# Substitutions in a minibinder against an M15 family metallopeptidase

Target, an M15 family metallopeptidase from Neisseriales: MSSRELKDLHASIRGLAEQFIAEANATLQQQTPALEVRLTCTWRPQSEQNALYAQGRTKQGPKVTWTQSSAHNTDLPETPHGDAEALDVGVFENGKYLQGNNARELGFYLSLGPIGERFGFVWGGRWKTPDYPHYERKEWRTAR

Starting binder, a 64-residue minibinder: MLTKEDEKEYIKHVKKLAKEAGNPELEKILKEQFKEVWKTLSKIIDLEIMIFIAEQLAARLFRQ

This is the structural model for those sequences.
């Protein structure tokens, strides 16, 4: 089962992630107090990553990832509490998860990218195929 | 931070996007979405991000 917890992040990024989430919340809440930024994924088991990769290939549904090797899981063989080198954030309004399906919601995720970068994360939103919720440890490696 | 001058430039860009898509409804949609973004993000983001949002939304709704 995937994790949403700080403790399942690599030790080098736990404090940075905590500070990033705190600043993200402070920033959005200055103009919209009902918003909350939460971690939605830290560690993800290899079996779950494989299932996501199968979507749009051997399973029905859209493609949602292009790799079986994820920064969310750098432990091999798989363990339940690996040192995840990536995190995803979610923006919630009054407890409801916002998917980024309109300009306002997309804007919330886009506003967080530069904040995460100031704490040293690589933001997935700058990728050729953007992953706006996703942030990872600089210089992590797939074989780790 | 978005300014009133940024709003004018945004509207110019939205009209261009709608013309390129051949879809005047796109202009209406993107203007209404700007109002929602202004209310929640005007002090946080700039025009570059706002234009990027418009382009992403246009691509999703009306695939160029």
């Amino acid at each position: 089962m995937s994790s949403r917890e700080l403790k399942d992040l690599h030790a080098s990024i736990r404090g940075l992630a905590e500070q990033f989430i705190a600043e993200a919340n402070a920033t959005l809440q200055q103009q919209t107090p009902a918003l909350e930024v939460r971690l939605t994924c830290t560690w993800r088991p290899q079996s779950e990553q494989n299932a996501l990769y199968a979507q749009g290939r051997t399973k029905q549904g859209p493609k949602v990832t292009w790799t079986q090797s994820s920064a969310h899981n750098t432990d091999l063989p798989e363990t339940p509490h690996g040192d995840a080198e990536a995190l995803d954030v979610g923006v919630f309004e009054n407890g409801k998860y916002l998917q980024g399906n309109n300009a306002r919601e997309l804007g919330f995720y886009l506003s967080l990218g530069p904040i995460g970068e100031r704490f040293g994360f690589v933001w997935g939103g700058r990728w050729k195929t953007p992953d706006y919720p996703h942030y990872e440890r600089k210089e992590w490696r797939t074989a780790r | 931070m978005l300014t009133k001058e940024d709003e004018k430039e945004y509207i110019k860009h939205v009209k261009k996007l709608a013309k390129e898509a051949g879809n005047p409804e796109l202009e209406k949609i993107l203007k209404e979405q700007f109002k929602e973004v202004w209310k929640t993000l005007s002090k946080i983001i700039d025009l570059e991000i706002m234009i990027f949002i418009a382009e992403q939304l246009a691509a999703r709704l009306f695939r160029q």

The site has two main parts. Target T27, L28 and Q31 meet the end of the binder's second helix and the loop after it, where Q31 hydrogen bonds to the binder backbone. The target's helical stretch from A103 to S111 offers a largely nonpolar surface to binder helices 2 and 3, with target loop residues G100 and Y132 nearby.

All structures and binding effects described here are computed predictions, not experimental findings. Each design makes one substitution in the parent sequence, meaning the best sequence up to that point.

## Design 1: D46P

What happens when proline replaces binder D46, in the loop between helices 2 and 3?

Prediction: D46P brings a large predicted loss of affinity. The aspartate has no stable contact with the target, yet the proline variant cannot be placed with confidence. Contacts do not explain this, though proline may restrict the backbone in a way the loop cannot accommodate.

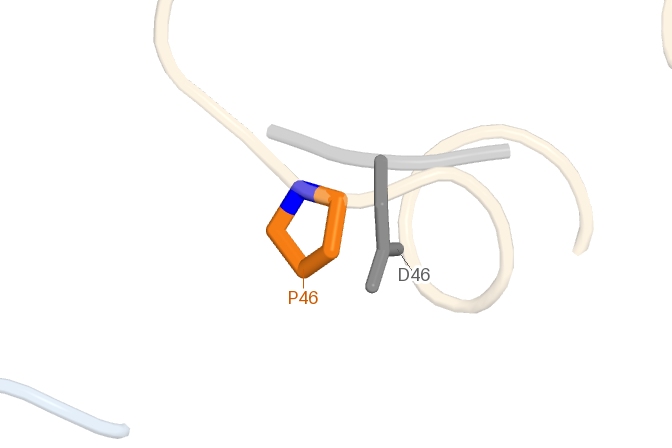
D46P overlaid on the parent's pose, with the old side chain gray and the new one orange; target residues, blue in close-ups, are too distant to appear here. Here and below, any dashes link polar atoms that lie close in one sampled model; the text counts only contacts that most of the models share.

## Design 2: I49M

How does methionine compare with isoleucine at position 49 of binder helix 3?

Prediction: I49M is predicted to be harmless, leaving affinity about the same. The isoleucine only grazes target L110, whereas the longer methionine packs against L110 and P114. Binder Q56 also reaches target L110, but binder Q33 loses its hydrogen bond to the backbone of target A103. These changes may offset each other, and the substitution is not kept.

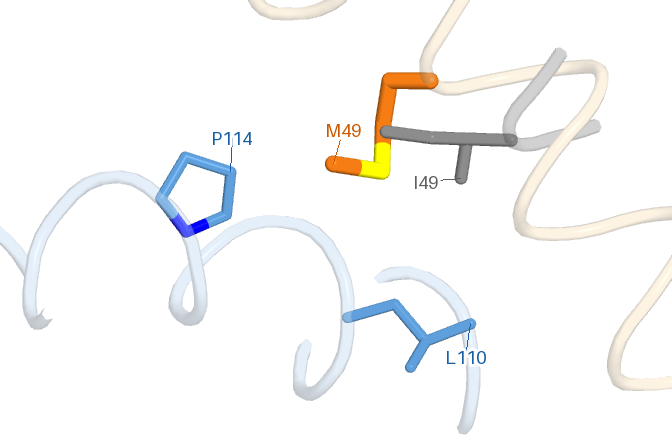
I49M with target L110 and P114.

## Design 3: L41T

What follows from exchanging L41, in binder helix 2, for threonine?

Prediction: Predicted affinity is much lower with L41T. The leucine rests on target G107 and F108, and with threonine no reliable binding mode emerges. Glycine leaves room on a helix surface for a partner's side chain, and the shorter, more polar threonine probably fills that room poorly.

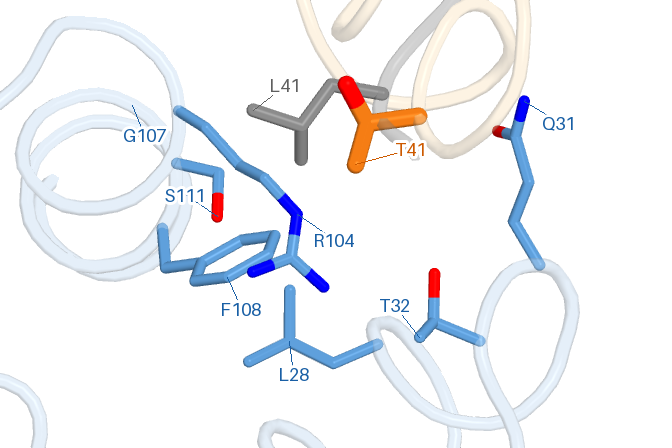
L41T overlaid on the parent's pose, with target residues including Q31, R104, G107 and F108.

## Design 4: S42H

Binder S42 begins the loop after helix 2. What does histidine do here?

Prediction: S42H is predicted to be very harmful. The serine hydrogen bonds to target Q31 through both backbone and side chain, while the variant has no well-defined position on the target. Histidine can form hydrogen bonds too, but its ring may be too bulky for the same geometry.

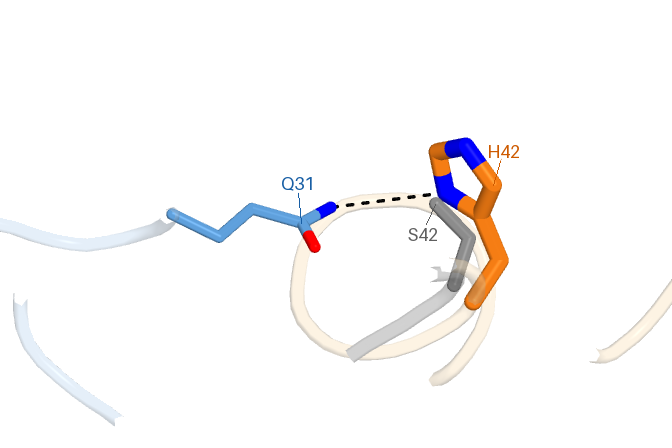
S42H beside target Q31.

## Design 5: I44D

How does the binder respond to aspartate in place of its loop residue I44?

Prediction: I44D causes a large predicted loss. The isoleucine lies against target T27 and L28, and the modelled complex becomes uncertain without it. A likely reason is that aspartate removes nonpolar packing and puts a charge where it is costly to bury.

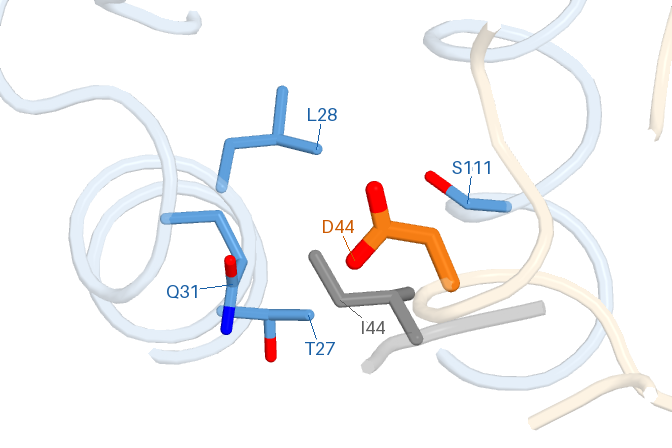
I44D with target T27, L28, Q31 and S111.

## Design 6: I53V

What is the effect of shortening I53, in binder helix 3, to valine?

Prediction: With I53V, predicted affinity is far lower. The isoleucine covers target A103, G107 and L110, but the valine variant finds no convincing fit. Because alanine and glycine project so little, the binder presumably has to supply the reach, and even one carbon may matter.

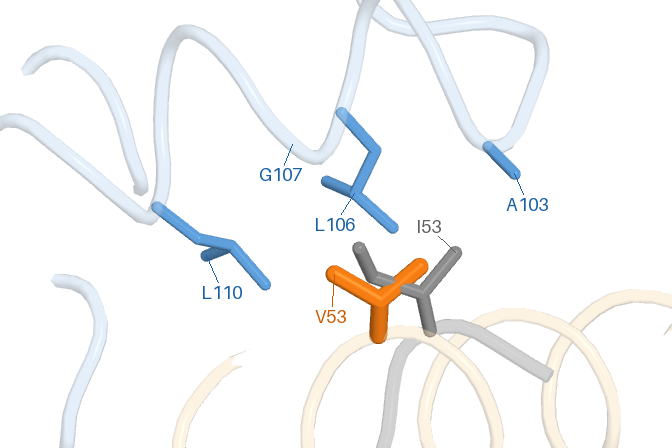
I53V with target A103, L106, G107 and L110.

## Design 7: R60L

How does leucine fare in place of R60, late in binder helix 3?

Prediction: R60L is predicted to be harmful. The arginine donates a hydrogen bond to the backbone of target G100, which a leucine side chain cannot do. Losing that polar anchor may be why the variant's placement is uncertain.

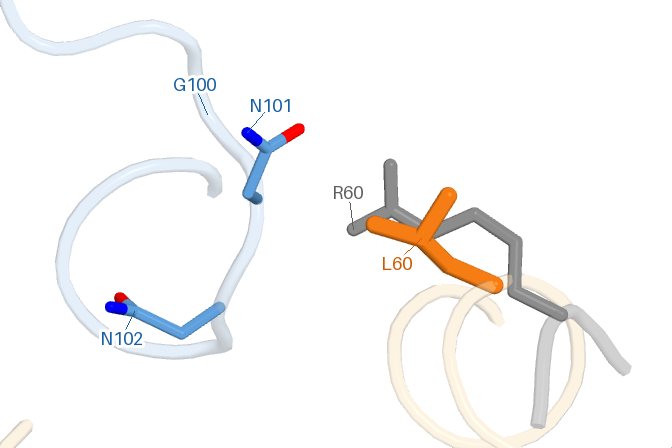
R60L overlaid on the parent's pose, with target G100, N101 and N102.

## Design 8: F34R

What changes when F34, in binder helix 2, becomes arginine?

Prediction: F34R gives a predicted gain in affinity. Neither residue holds a steady contact with the target, so the effect appears indirect. Elsewhere, binder I44 gains packing against target Q30, binder Q56 against target L110, and binder L57 against target L106, while binder Q33 loses its hydrogen bond to the target A103 backbone. The helices may settle a little differently on the site. F34R is carried forward in the parent sequence.

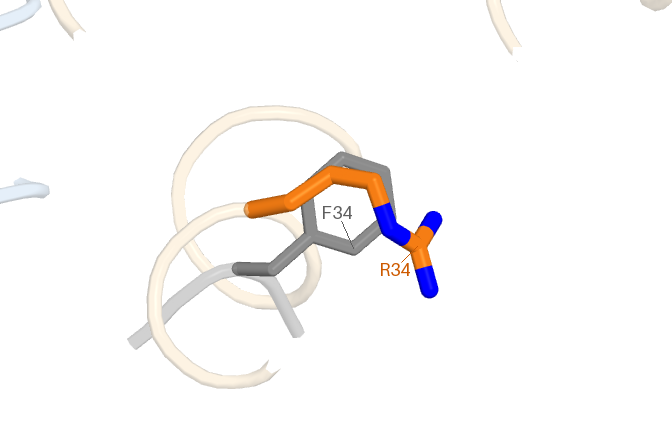
F34R, with no target residue near enough to be drawn.

## Design 9: K43N

What does asparagine do in place of the binder's loop residue K43?

Prediction: Predicted affinity falls sharply with K43N. The lysine packs against target Q31 and hydrogen bonds to it through the backbone, whereas the variant lacks a dependable bound arrangement. Asparagine has the same backbone atoms, so the cause may be lost side-chain packing or an altered loop shape.

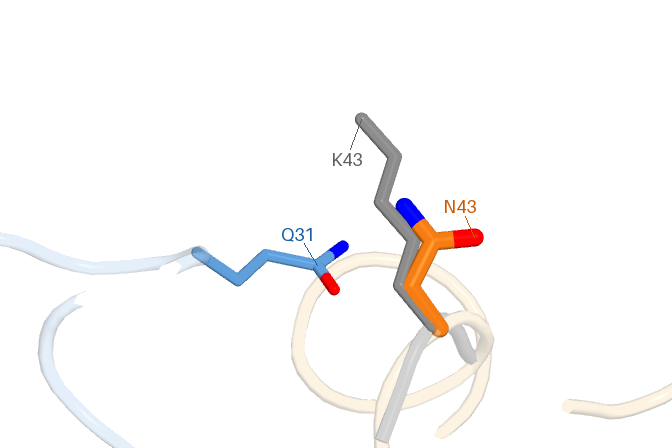
K43N beside target Q31.

## Design 10: K39E

What comes of reversing the charge at K39, near the end of binder helix 2?

Prediction: The result of K39E is a large predicted loss. The backbone hydrogen bond to target Q31 survives, but binder I45 no longer packs against target S111. The local contact does not explain the loss. One possibility is that negative charge, generally unfavorable at a helix's C-terminal end, disturbs the following loop.

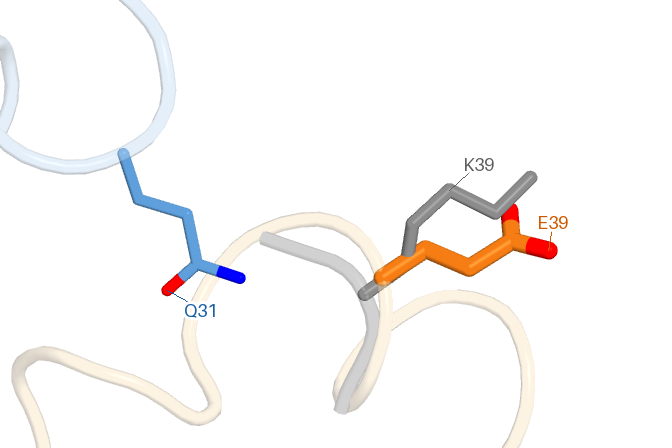
K39E beside target Q31.

## Design 11: N23D

Binder N23 lies in an earlier loop. How does aspartate compare there?

Prediction: Predicted affinity is lower with N23D. Neither asparagine nor aspartate makes lasting contact with the target, so the interface offers no direct explanation. The added charge might affect the binder's own fold.

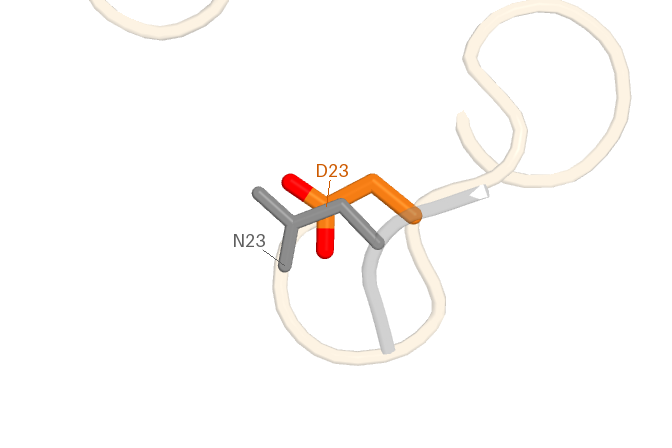
N23D, with no target residue within drawing distance.

## Design 12: I49V

What happens when I49, in binder helix 3, becomes valine?

Prediction: I49V is predicted to be strongly harmful. In the current parent sequence the isoleucine packs against target P114, while valine only brushes L110, S111 and P114. Since methionine is tolerated in the starting sequence, this position seems to need sufficient length more than one exact shape.

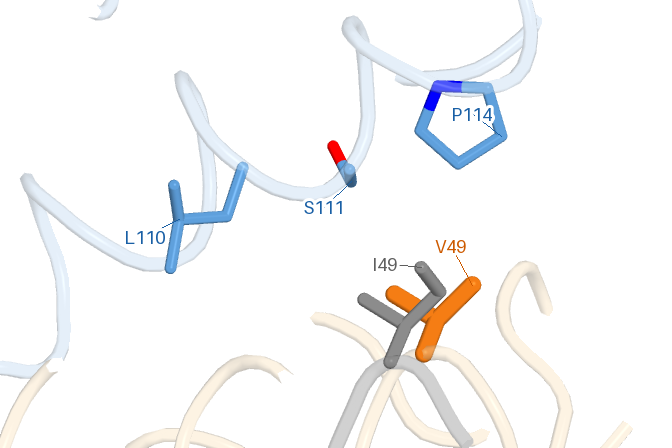
I49V with target L110, S111 and P114.

## Design 13: I45Y

How does tyrosine fare in place of the binder's loop residue I45?

Prediction: A large predicted loss follows from I45Y. The isoleucine sits against target S111, and with tyrosine the binder has no clear placement. The long, rigid aromatic side chain may crowd the target helix.

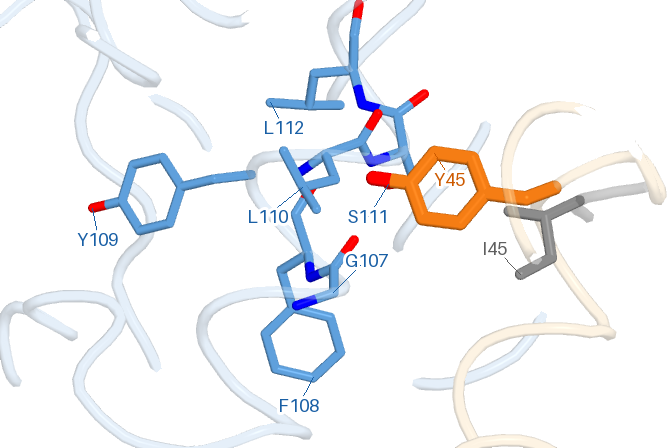
I45Y overlaid on the parent's pose, with target residues G107 through L112.

## Design 14: L57K

What is the effect of lysine at position 57 of binder helix 3?

Prediction: L57K makes predicted affinity much lower. The leucine packs against target A103 and L106, and no trustworthy complex is obtained with lysine. Those nonpolar side chains cannot compensate a charge, which probably makes lysine a poor match despite its long carbon chain.

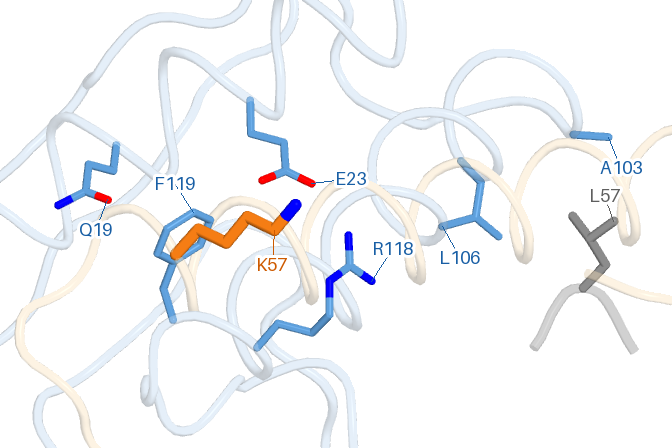
L57K overlaid on the parent's pose, with target residues including A103 and L106.

## Design 15: S42M

What does methionine do in place of the binder's loop residue S42?

Prediction: S42M is predicted to be very harmful. Methionine lacks the hydroxyl that serine uses to hydrogen bond to target Q31, and the variant's binding mode is unresolved. Together with S42H, this suggests a need for a side chain that is both small and polar.

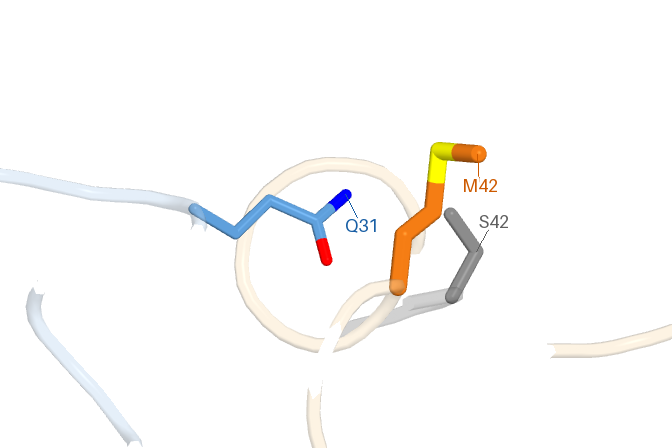
S42M overlaid on the parent's pose, beside target Q31.

## Design 16: T40A

What follows from trimming T40, in binder helix 2, to alanine?

Prediction: Predicted affinity is higher with T40A. Alanine keeps threonine's packing against target R104 and F108 and adds a backbone hydrogen bond to target T32. Binder Q33 recovers its hydrogen bond to the target A103 backbone, and binder E36 and I53 gain packing against target R104 and A103 respectively, although binder L57 loses touch with target L106. Being smaller and more favorable to a helix, alanine may let helix 2 sit more snugly. T40A is kept.

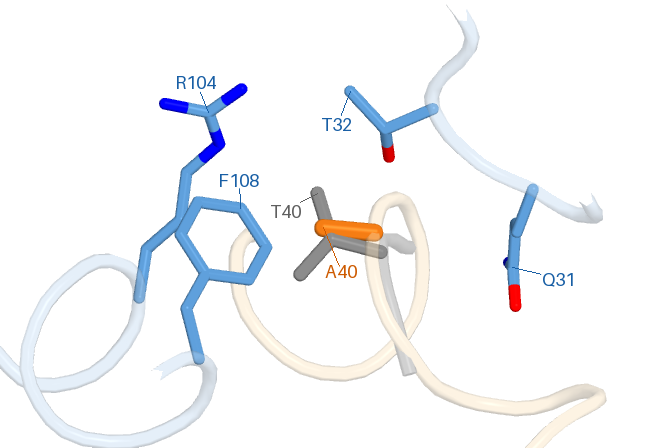
T40A with target Q31, T32, R104 and F108.

## The sequence with F34R/T40A

The best design overall is F34R/T40A, with a confidently modelled interface and much higher predicted affinity than the starting binder.

Final sequence: MLTKEDEKEYIKHVKKLAKEAGNPELEKILKEQRKEVWKALSKIIDLEIMIFIAEQLAARLFRQ

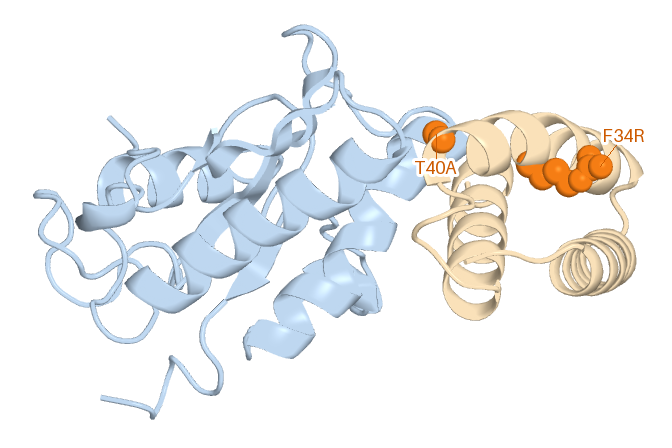
The whole final complex, with the target pale blue, the binder pale orange, and the side chains of binder R34 and A40 as orange spheres.

## What this target wants from a binder

The predictions favor a binder that surrounds target Q31 with backbone hydrogen bonds from positions 38 to 43. In this part of the binder they prefer small, polar S42, lysine at 39 and 43, and alanine over threonine at 40, with nonpolar I44 alongside to cover target T27 and L28.

Along the target helix from A103 to P114, they favor nonpolar side chains with enough reach: binder L41, I53 and L57, and isoleucine or methionine at 49. Binder V37 and F52 also pack here, though neither is varied. Around this core, binder R60 and Q33 hydrogen bond to the target backbone, and binder Q56 to target Y132. Arginine is preferred to phenylalanine at binder position 34, apparently for indirect reasons.

The predictions argue against shortening binder residues 41, 49 or 53, placing aspartate at 44 or lysine at 57, adding bulk at 42 or 45, and removing the hydrogen bond donor at 60. They also disfavor D46P and N23D, so a position without steady target contact is not necessarily free to change.